The target is an HTH HARE-type domain-containing protein from an Actinomycetes bacterium.

Target sequence: MDPREAALQVLRDDPEAELHWTVIWDRALKAGYVDPFTQAGARDEVVAALSAEARSGGIEKTSKGTYRLPRASPG

Starting nanobody, numbered sequentially along the chain: QVQLVESGGGLVQAGGSLRLSCAASGSTRIIIWSGWYRQAPGKQRELVAAIILSGKILYADSVKGRFTLSRDNAKNTVYLQMNSLKPEDTAVYYCNVEIGGEYWGQGTQVTVSS

Folding the sequences together gives this model.
């Protein structure tokens, strides 16, 4: 899976969670969404993708290094 | 600032063993990623083995069953036990750690003669 898609999929797997990028990366590895042996630089791409998606409004940055899916309706 | 000190490299005959060590100093923070890469002359650096944040250990297919990665959290040290060494394992081995930033050791030469 493309590292950007992998990061977003981790967030979709737990749509209510606020996750630090280190947890997003760890879950992507555990789920097999990225393969660190064939995808050199995938970690940096995940980090860059999360930052870019937050800047464009595709996801929400809740604190330093921490992201979540945009809320459709506040609970 | 974290400093990584690698040791344990050297010259060994095929079929032999070496144990690499990578000691991190200057931080006691949680290690998110720790592992070993290697680079042979004229080749790209490749991941050999890693411990991820959850504690799962990953190995390259070329080293499975021969290499064992372990970590001593009390000493902030990662070990790579390399058994049944082959000439194709010849490379500079680099320790790589993610601990609030990415850090690399200077590299240690492993040479496996036939």
């Amino acid at each position: 899976m493309d590292p950007r898609e992998a990061a977003l999929q981790v967030l979709r797997d737990d749509p209510e969670a606020e996750l630090h990028w280190t947890v997003i990366w760890d879950r992507a590895l555990k789920a097999g969404y990225v393969d660190p042996f064939t995808q050199a630089g995938a970690r940096d791409e995940v980090v860059a993708a999360l930052s870019a998606e937050a800047r464009s409004g595709g996801i929400e940055k809740t604190s330093k290094g921490t992201y979540r899916l945009p809320r459709a309706s506040p609970g | 600032q974290v400093q990584l000190v690698e040791s344990g490299g050297g010259l060994v005959q095929a079929g032999g063993s070496l144990r690499l060590s990578c000691a991190a100093s200057g931080s006691t923070r949680i290690i998110i990623w720790s592992g070993w890469y290697r680079q042979a002359p004229g080749k790209q650096r490749e991941l050999v083995a890693a411990i991820i944040l959850s504690g799962k250990i990953l190995y390259a297919d070329s080293v499975k069953g021969r290499f064992t990665l372990s970590r001593d959290n009390a000493k902030n040290t990662v070990y790579l036990q390399m058994n049944s060494l082959k000439p194709e394992d010849t490379a500079v081995y680099y320790c790589n750690v993610e601990i609030g930033g990415e850090y690399w050791g200077q590299g240690t030469q492993v040479t496996v003669s036939s």

All structures and binding outcomes here are computer predictions, not measurements.

Problem 1. The starting nanobody is the first parent sequence. Is the double mutation I32L and E98N neutral for predicted binding?

Solution. No, it is predicted to be detrimental. In the parent sequence, I32 in CDR1 rests on target T22, while E98 in CDR3 touches target W21 and forms a salt bridge with target R43. The variant has no reliable pose, and neither mutation can be blamed alone. Both are dropped.

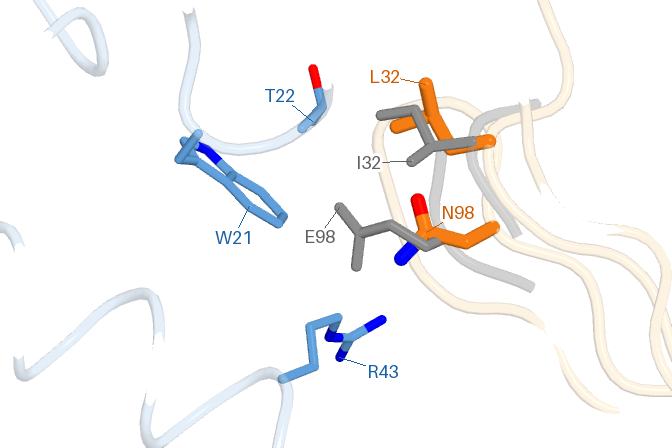
I32L and E98N beside target W21, T22 and R43, with old side chains gray, new ones orange and target residues blue. In every panel, a dashed line is a polar contact in that particular model; the text follows the consensus of the predictions, so the two can differ.

Problem 2. Is S54E expected to raise affinity?

Solution. No, predicted affinity falls sharply. S54 in CDR2 hydrogen-bonds to target D26 through both backbone and side chain, and touches target K30. Glutamate leaves the nanobody without a dependable placement, plausibly because it replaces a hydroxyl donor with a negative charge beside an aspartate.

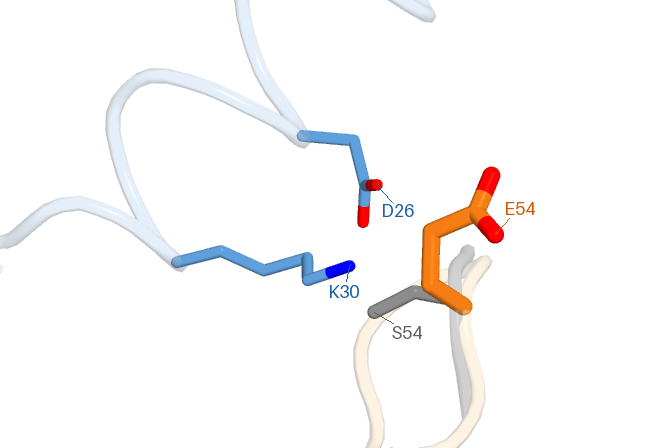
S54E laid onto the parent's pose, near target D26 and K30.

Problem 3. Would the L58I variant be preferred over the parent sequence for engaging the target?

Solution. No, the parent sequence is predicted to bind far better. L58 in CDR2 lies against F37 in a target loop, and the isoleucine variant cannot be placed with confidence. Both side chains are hydrophobic and equal in size, so shape probably matters here.

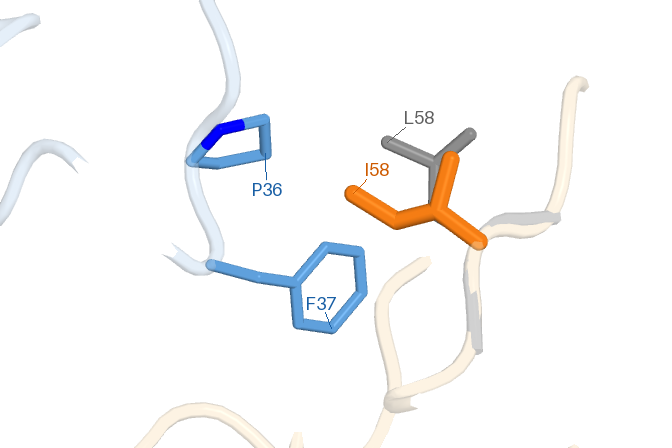
L58I laid onto the parent's pose, near target P36 and F37.

Problem 4. True or false: relative to the parent sequence, S34A would favor binding.

Solution. False; it is predicted to disfavor binding. Neither serine nor alanine at this CDR1 position keeps a steady contact with the target, so the contacts do not explain the loss.

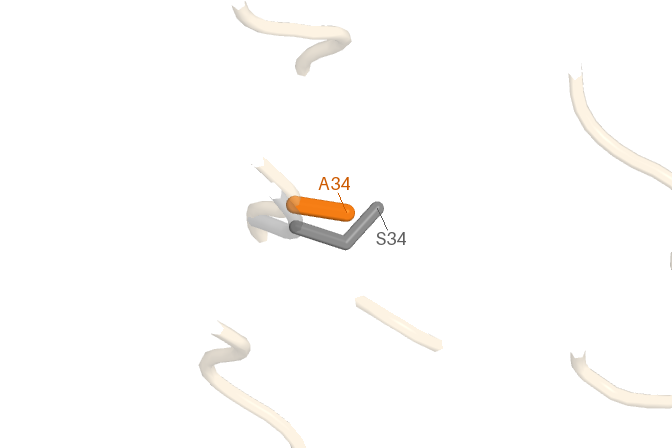
S34A, with no target residue close enough to be drawn.

Problem 5. Is L58K a neutral change as far as binding goes?

Solution. No, it is computed to be strongly detrimental. Leucine's contact with target F37 gives way to an uncertain pose. A flexible, charged lysine is probably a poor partner for that ring, and with L58I it suggests a need for both leucine's shape and its nonpolar character.

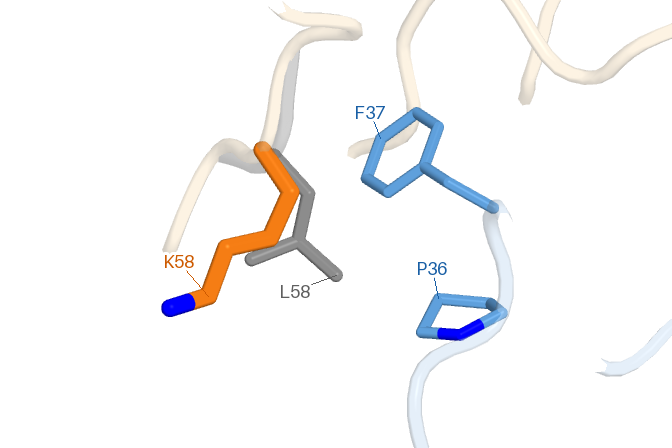
L58K laid onto the parent's pose, near target P36 and F37.

Problem 6. Is E98Q a gain-of-affinity mutation?

Solution. Yes, predicted affinity improves. Q98 hydrogen-bonds to target R43 in place of glutamate's salt bridge and no longer touches target W21. Elsewhere, binder I32 picks up W21, and binder I52 gains a contact with target K30 as S54 loses one. A neutral amide may cost less to withdraw from water while still offering arginine a partner. E98Q joins the parent sequence.

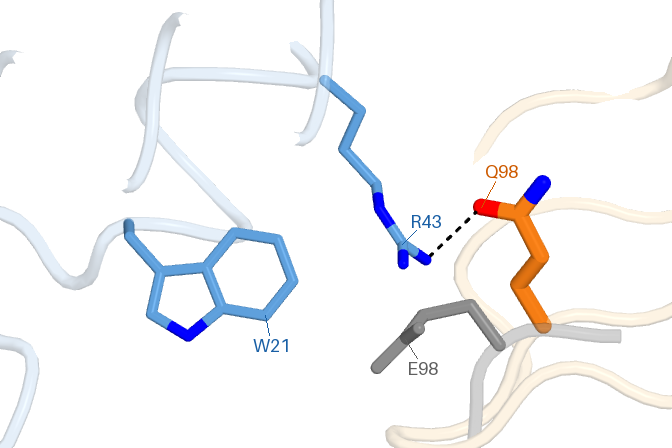
E98Q beside target W21 and R43.

Problem 7. Would the W33F variant engage the target better than the parent sequence?

Solution. No, the parent sequence is expected to bind better. W33 in CDR1 sits against target L29 and P36, whereas phenylalanine only grazes target W25 and L29. The smaller ring seems unable to span this hydrophobic patch, and a new backbone hydrogen bond from binder G100 to target R43 does not compensate.

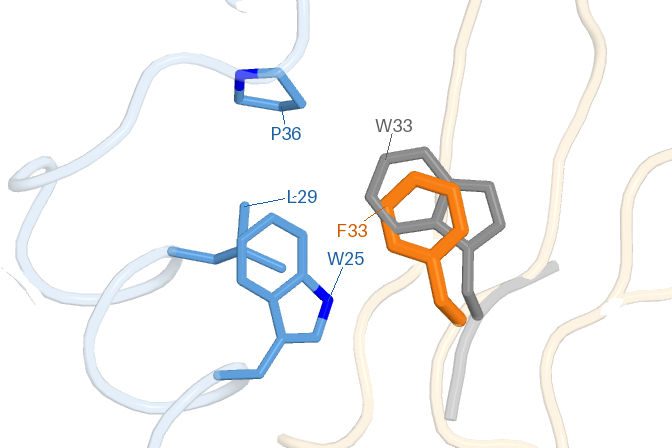
W33F beside target W25, L29 and P36.

Problem 8. True or false: K56L would favor binding to the target.

Solution. False; predicted binding is about the same. K56 in CDR2 leans on target K30 and hydrogen-bonds to its backbone. Leucine keeps only the packing, so the bond may be worth little, or its loss may be offset by removing a positive charge near another lysine. The parent sequence stays as it is.

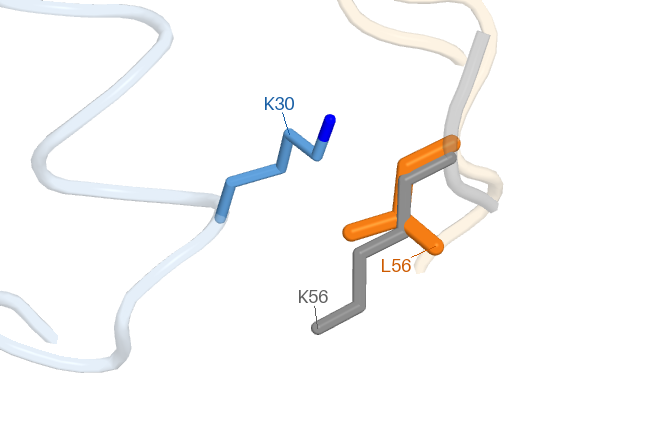
K56L beside target K30.

Problem 9. Is S54G neutral for binding?

Solution. No, the prediction is a large loss. Glycine has no hydroxyl to offer target D26, and the variant finds no trustworthy pose. Added flexibility may also unsettle the backbone hydrogen bond that serine makes to the same aspartate.

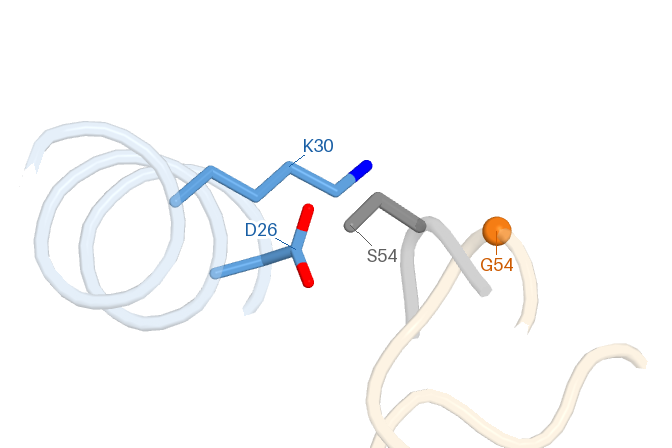
S54G beside target D26 and K30.

Problem 10. Does L53N bring a gain in affinity?

Solution. No, it greatly reduces modelled affinity. Asparagine at this CDR2 position retains the backbone hydrogen bond to target D26 but loses leucine's packing against that residue. Even beside a charged group, a well-fitting nonpolar side chain can apparently serve better than a polar one.

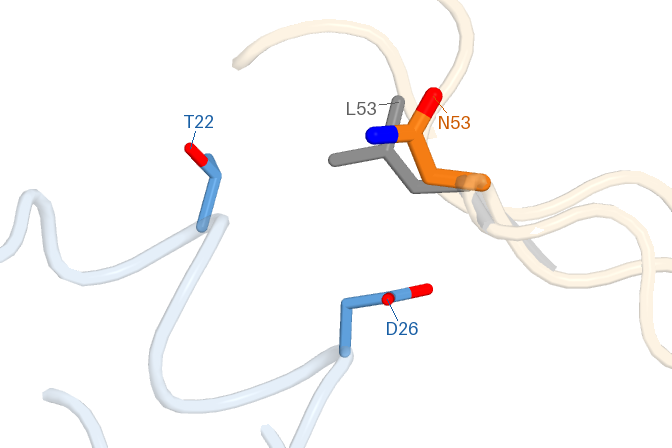
L53N beside target T22 and D26.

Problem 11. Would a variant with I30G and K56L be preferred over the parent sequence?

Solution. Yes, it is predicted to bind better. L56 again touches target K30 without lysine's hydrogen bond, and binder I52 loses its contact with K30. Binder position 30, in CDR1, has no stable target contact before or after. Since K56L alone is about neutral, the gain points to I30G, by itself or in combination, though the contacts do not explain it. Both mutations are carried forward.

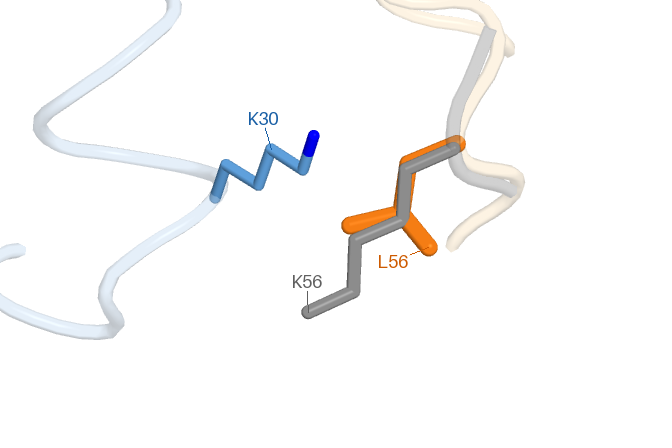
K56L beside target K30.

Problem 12. True or false: relative to the parent sequence, I32Y would favor binding.

Solution. True; predicted binding improves. Isoleucine touches target W21 and T22. Tyrosine keeps both, extends to target W25 and R43, and hydrogen-bonds to R43. Binder L53 also gains target V23, and the salt bridge from binder E102 to R43, seen in the starting design, reappears. A ring with a polar tip seems well matched to two tryptophans and an arginine. I32Y enters the parent sequence.

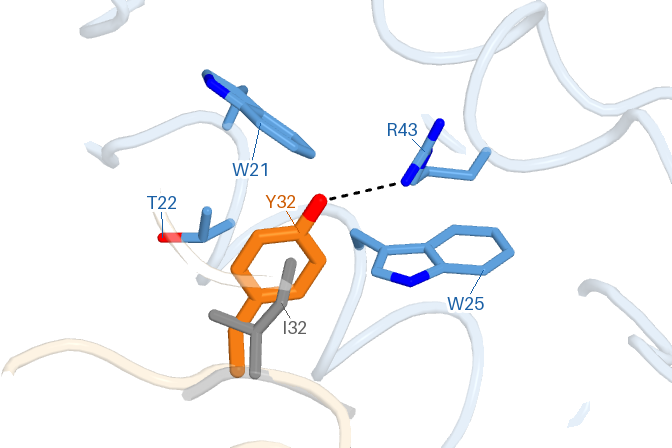
I32Y beside target W21, T22, W25 and R43.

Problem 13. Are Y32I and L56K together neutral for binding?

Solution. No, they are predicted to be detrimental. K56 recovers its hydrogen bond to the backbone of target K30, but I32 reaches only target W21 and T22. Binder L53 also loses target V23, and binder E102 loses its salt bridge. The earlier single-mutation trials suggest that removing tyrosine is the main cost.

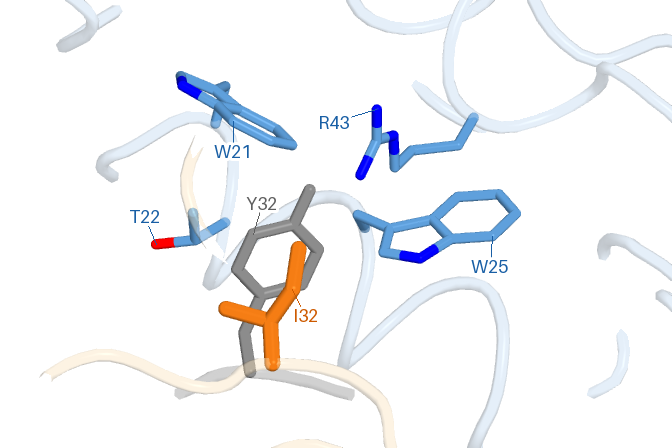
Y32I beside target W21, T22, W25 and R43.

Problem 14. Is S54A a gain-of-affinity mutation?

Solution. No, computed affinity drops steeply. Alanine preserves the backbone hydrogen bond to target D26 but cannot make the side-chain one. Binder I52 regains target K30, while binder L53 loses target V23. Glutamate, glycine and alanine all lack serine's hydroxyl, which is the likeliest common cause of their losses.

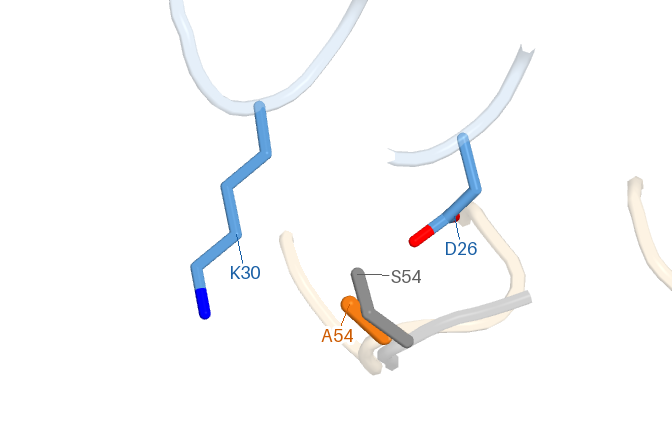
S54A beside target D26 and K30.

Problem 15. Would the I52E variant be preferred for engaging the target?

Solution. No, the parent sequence is expected to bind far better. I52 in CDR2 makes a hydrophobic contact with target L29, and with glutamate no convincing pose emerges. A carboxylate probably suits neither that leucine nor the nearby target D26.

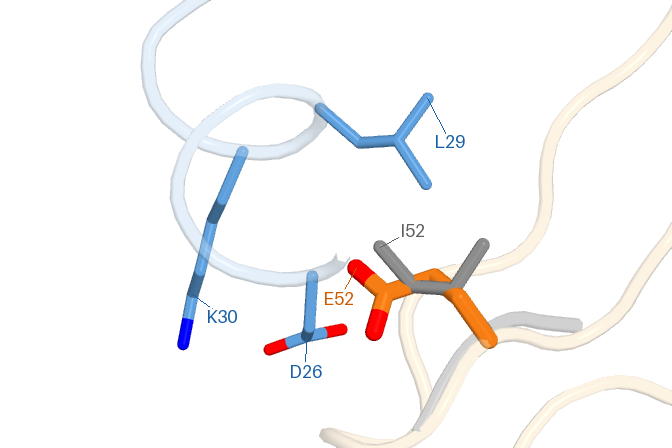
I52E beside target D26, L29 and K30.

Problem 16. True or false: Y32W combined with L53I would favor binding.

Solution. False; the pair is predicted to disfavor binding strongly. W32 still meets target W21, T22, W25 and R43, but lacks tyrosine's hydrogen bond to R43. I53 keeps its packing and backbone bond with target D26, but loses target V23. Either change could matter, and this trial cannot separate them.

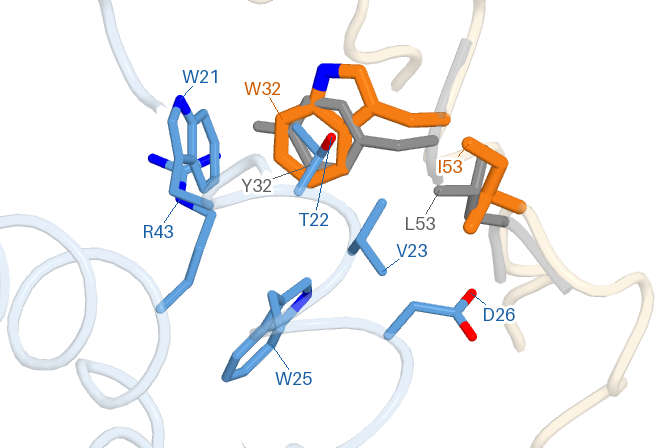
Y32W and L53I beside target W21, T22, V23, W25, D26 and R43.

Problem 17. Is Y32H a neutral change as far as binding goes?

Solution. No, it weakens predicted binding. Histidine holds on to target W21 and T22 but gives up W25 and R43, including the hydrogen bond. Its shorter side chain appears unable to reach across the site.

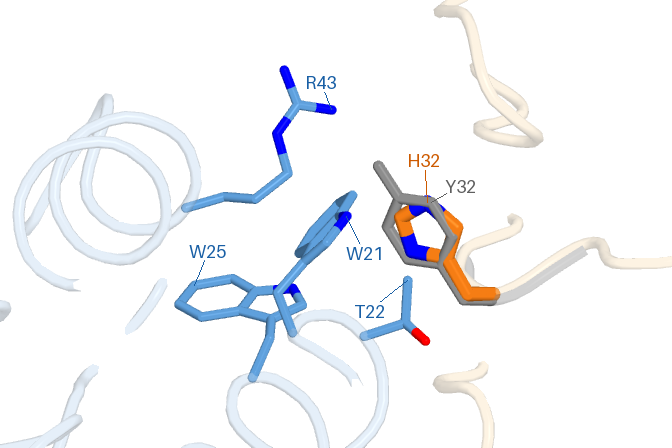
Y32H beside target W21, T22, W25 and R43.

Problem 18. Do W33I and Y59D together raise affinity?

Solution. No, they cut predicted affinity severely. In the parent sequence, W33 covers target L29 and P36, while Y59 in CDR2 just brushes target F37. The variant has no reliable placement. Losing tryptophan's broad surface is a plausible cause, given W33F, but the new charge at binder position 59 may also contribute.

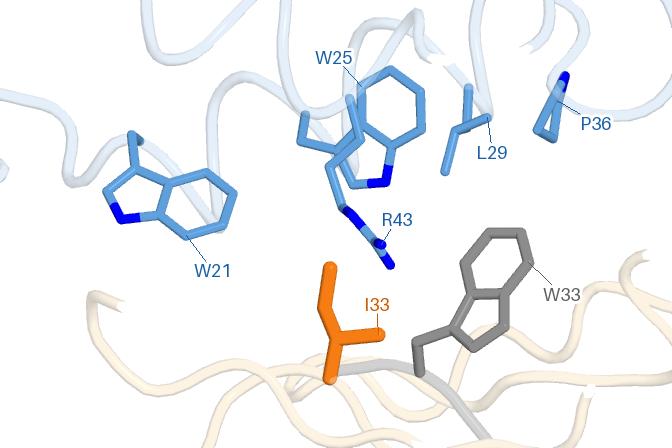
W33I beside target W21, W25, L29, P36 and R43.

Problem 19. Would the Y32E variant be preferred over the parent sequence?

Solution. No, the parent sequence is predicted to bind far better. Of tyrosine's four target partners, glutamate retains only T22, and it forms no salt bridge with R43. An opposite charge alone seems no substitute for the ring's reach and packing.

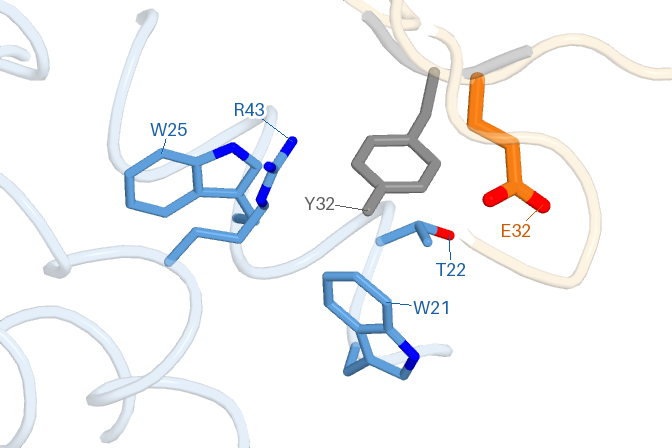
Y32E beside target W21, T22, W25 and R43.

The best design carries I30G, I32Y, K56L and E98Q. It has a confidently modelled interface and is predicted to bind far better than the starting nanobody.

Final sequence: QVQLVESGGGLVQAGGSLRLSCAASGSTRGIYWSGWYRQAPGKQRELVAAIILSGLILYADSVKGRFTLSRDNAKNTVYLQMNSLKPEDTAVYYCNVQIGGEYWGQGTQVTVSS

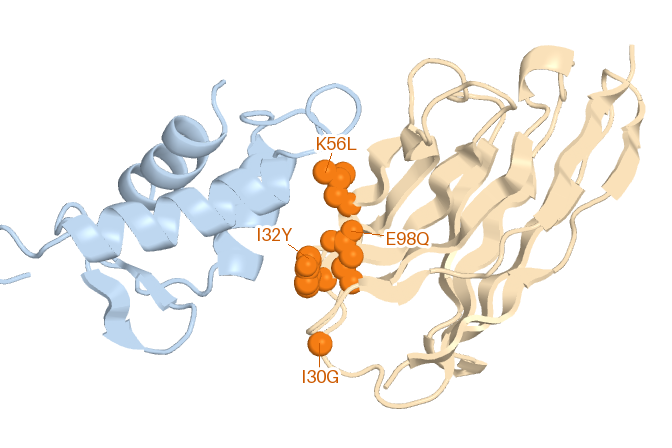
The final complex, with the target pale blue, the binder pale orange and side chains that differ from the start as orange spheres.

Against this target, the predictions favor tyrosine at binder position 32, spanning target W21, T22, W25 and R43. That arginine takes hydrogen bonds from binder Y32 and Q98 and a salt bridge from E102. Target D26 calls for serine's hydroxyl at binder position 54 and leucine at 53, with backbone hydrogen bonds from both.

Along the target's hydrophobic L29, P36 and F37, the predictions favor a broad tryptophan at binder position 33, isoleucine at 52 and leucine at 58, alongside untested framework contacts from L47 and A60. Binder position 56 accepts lysine or leucine, while G30 and S34 appear useful without steady target contacts. The changes to avoid are charges at binder positions 32, 52, 54 and 58, smaller rings at 32 and 33, and loss of the hydroxyl at 54. Even a swap as modest as leucine to isoleucine at 58 carries a large predicted cost.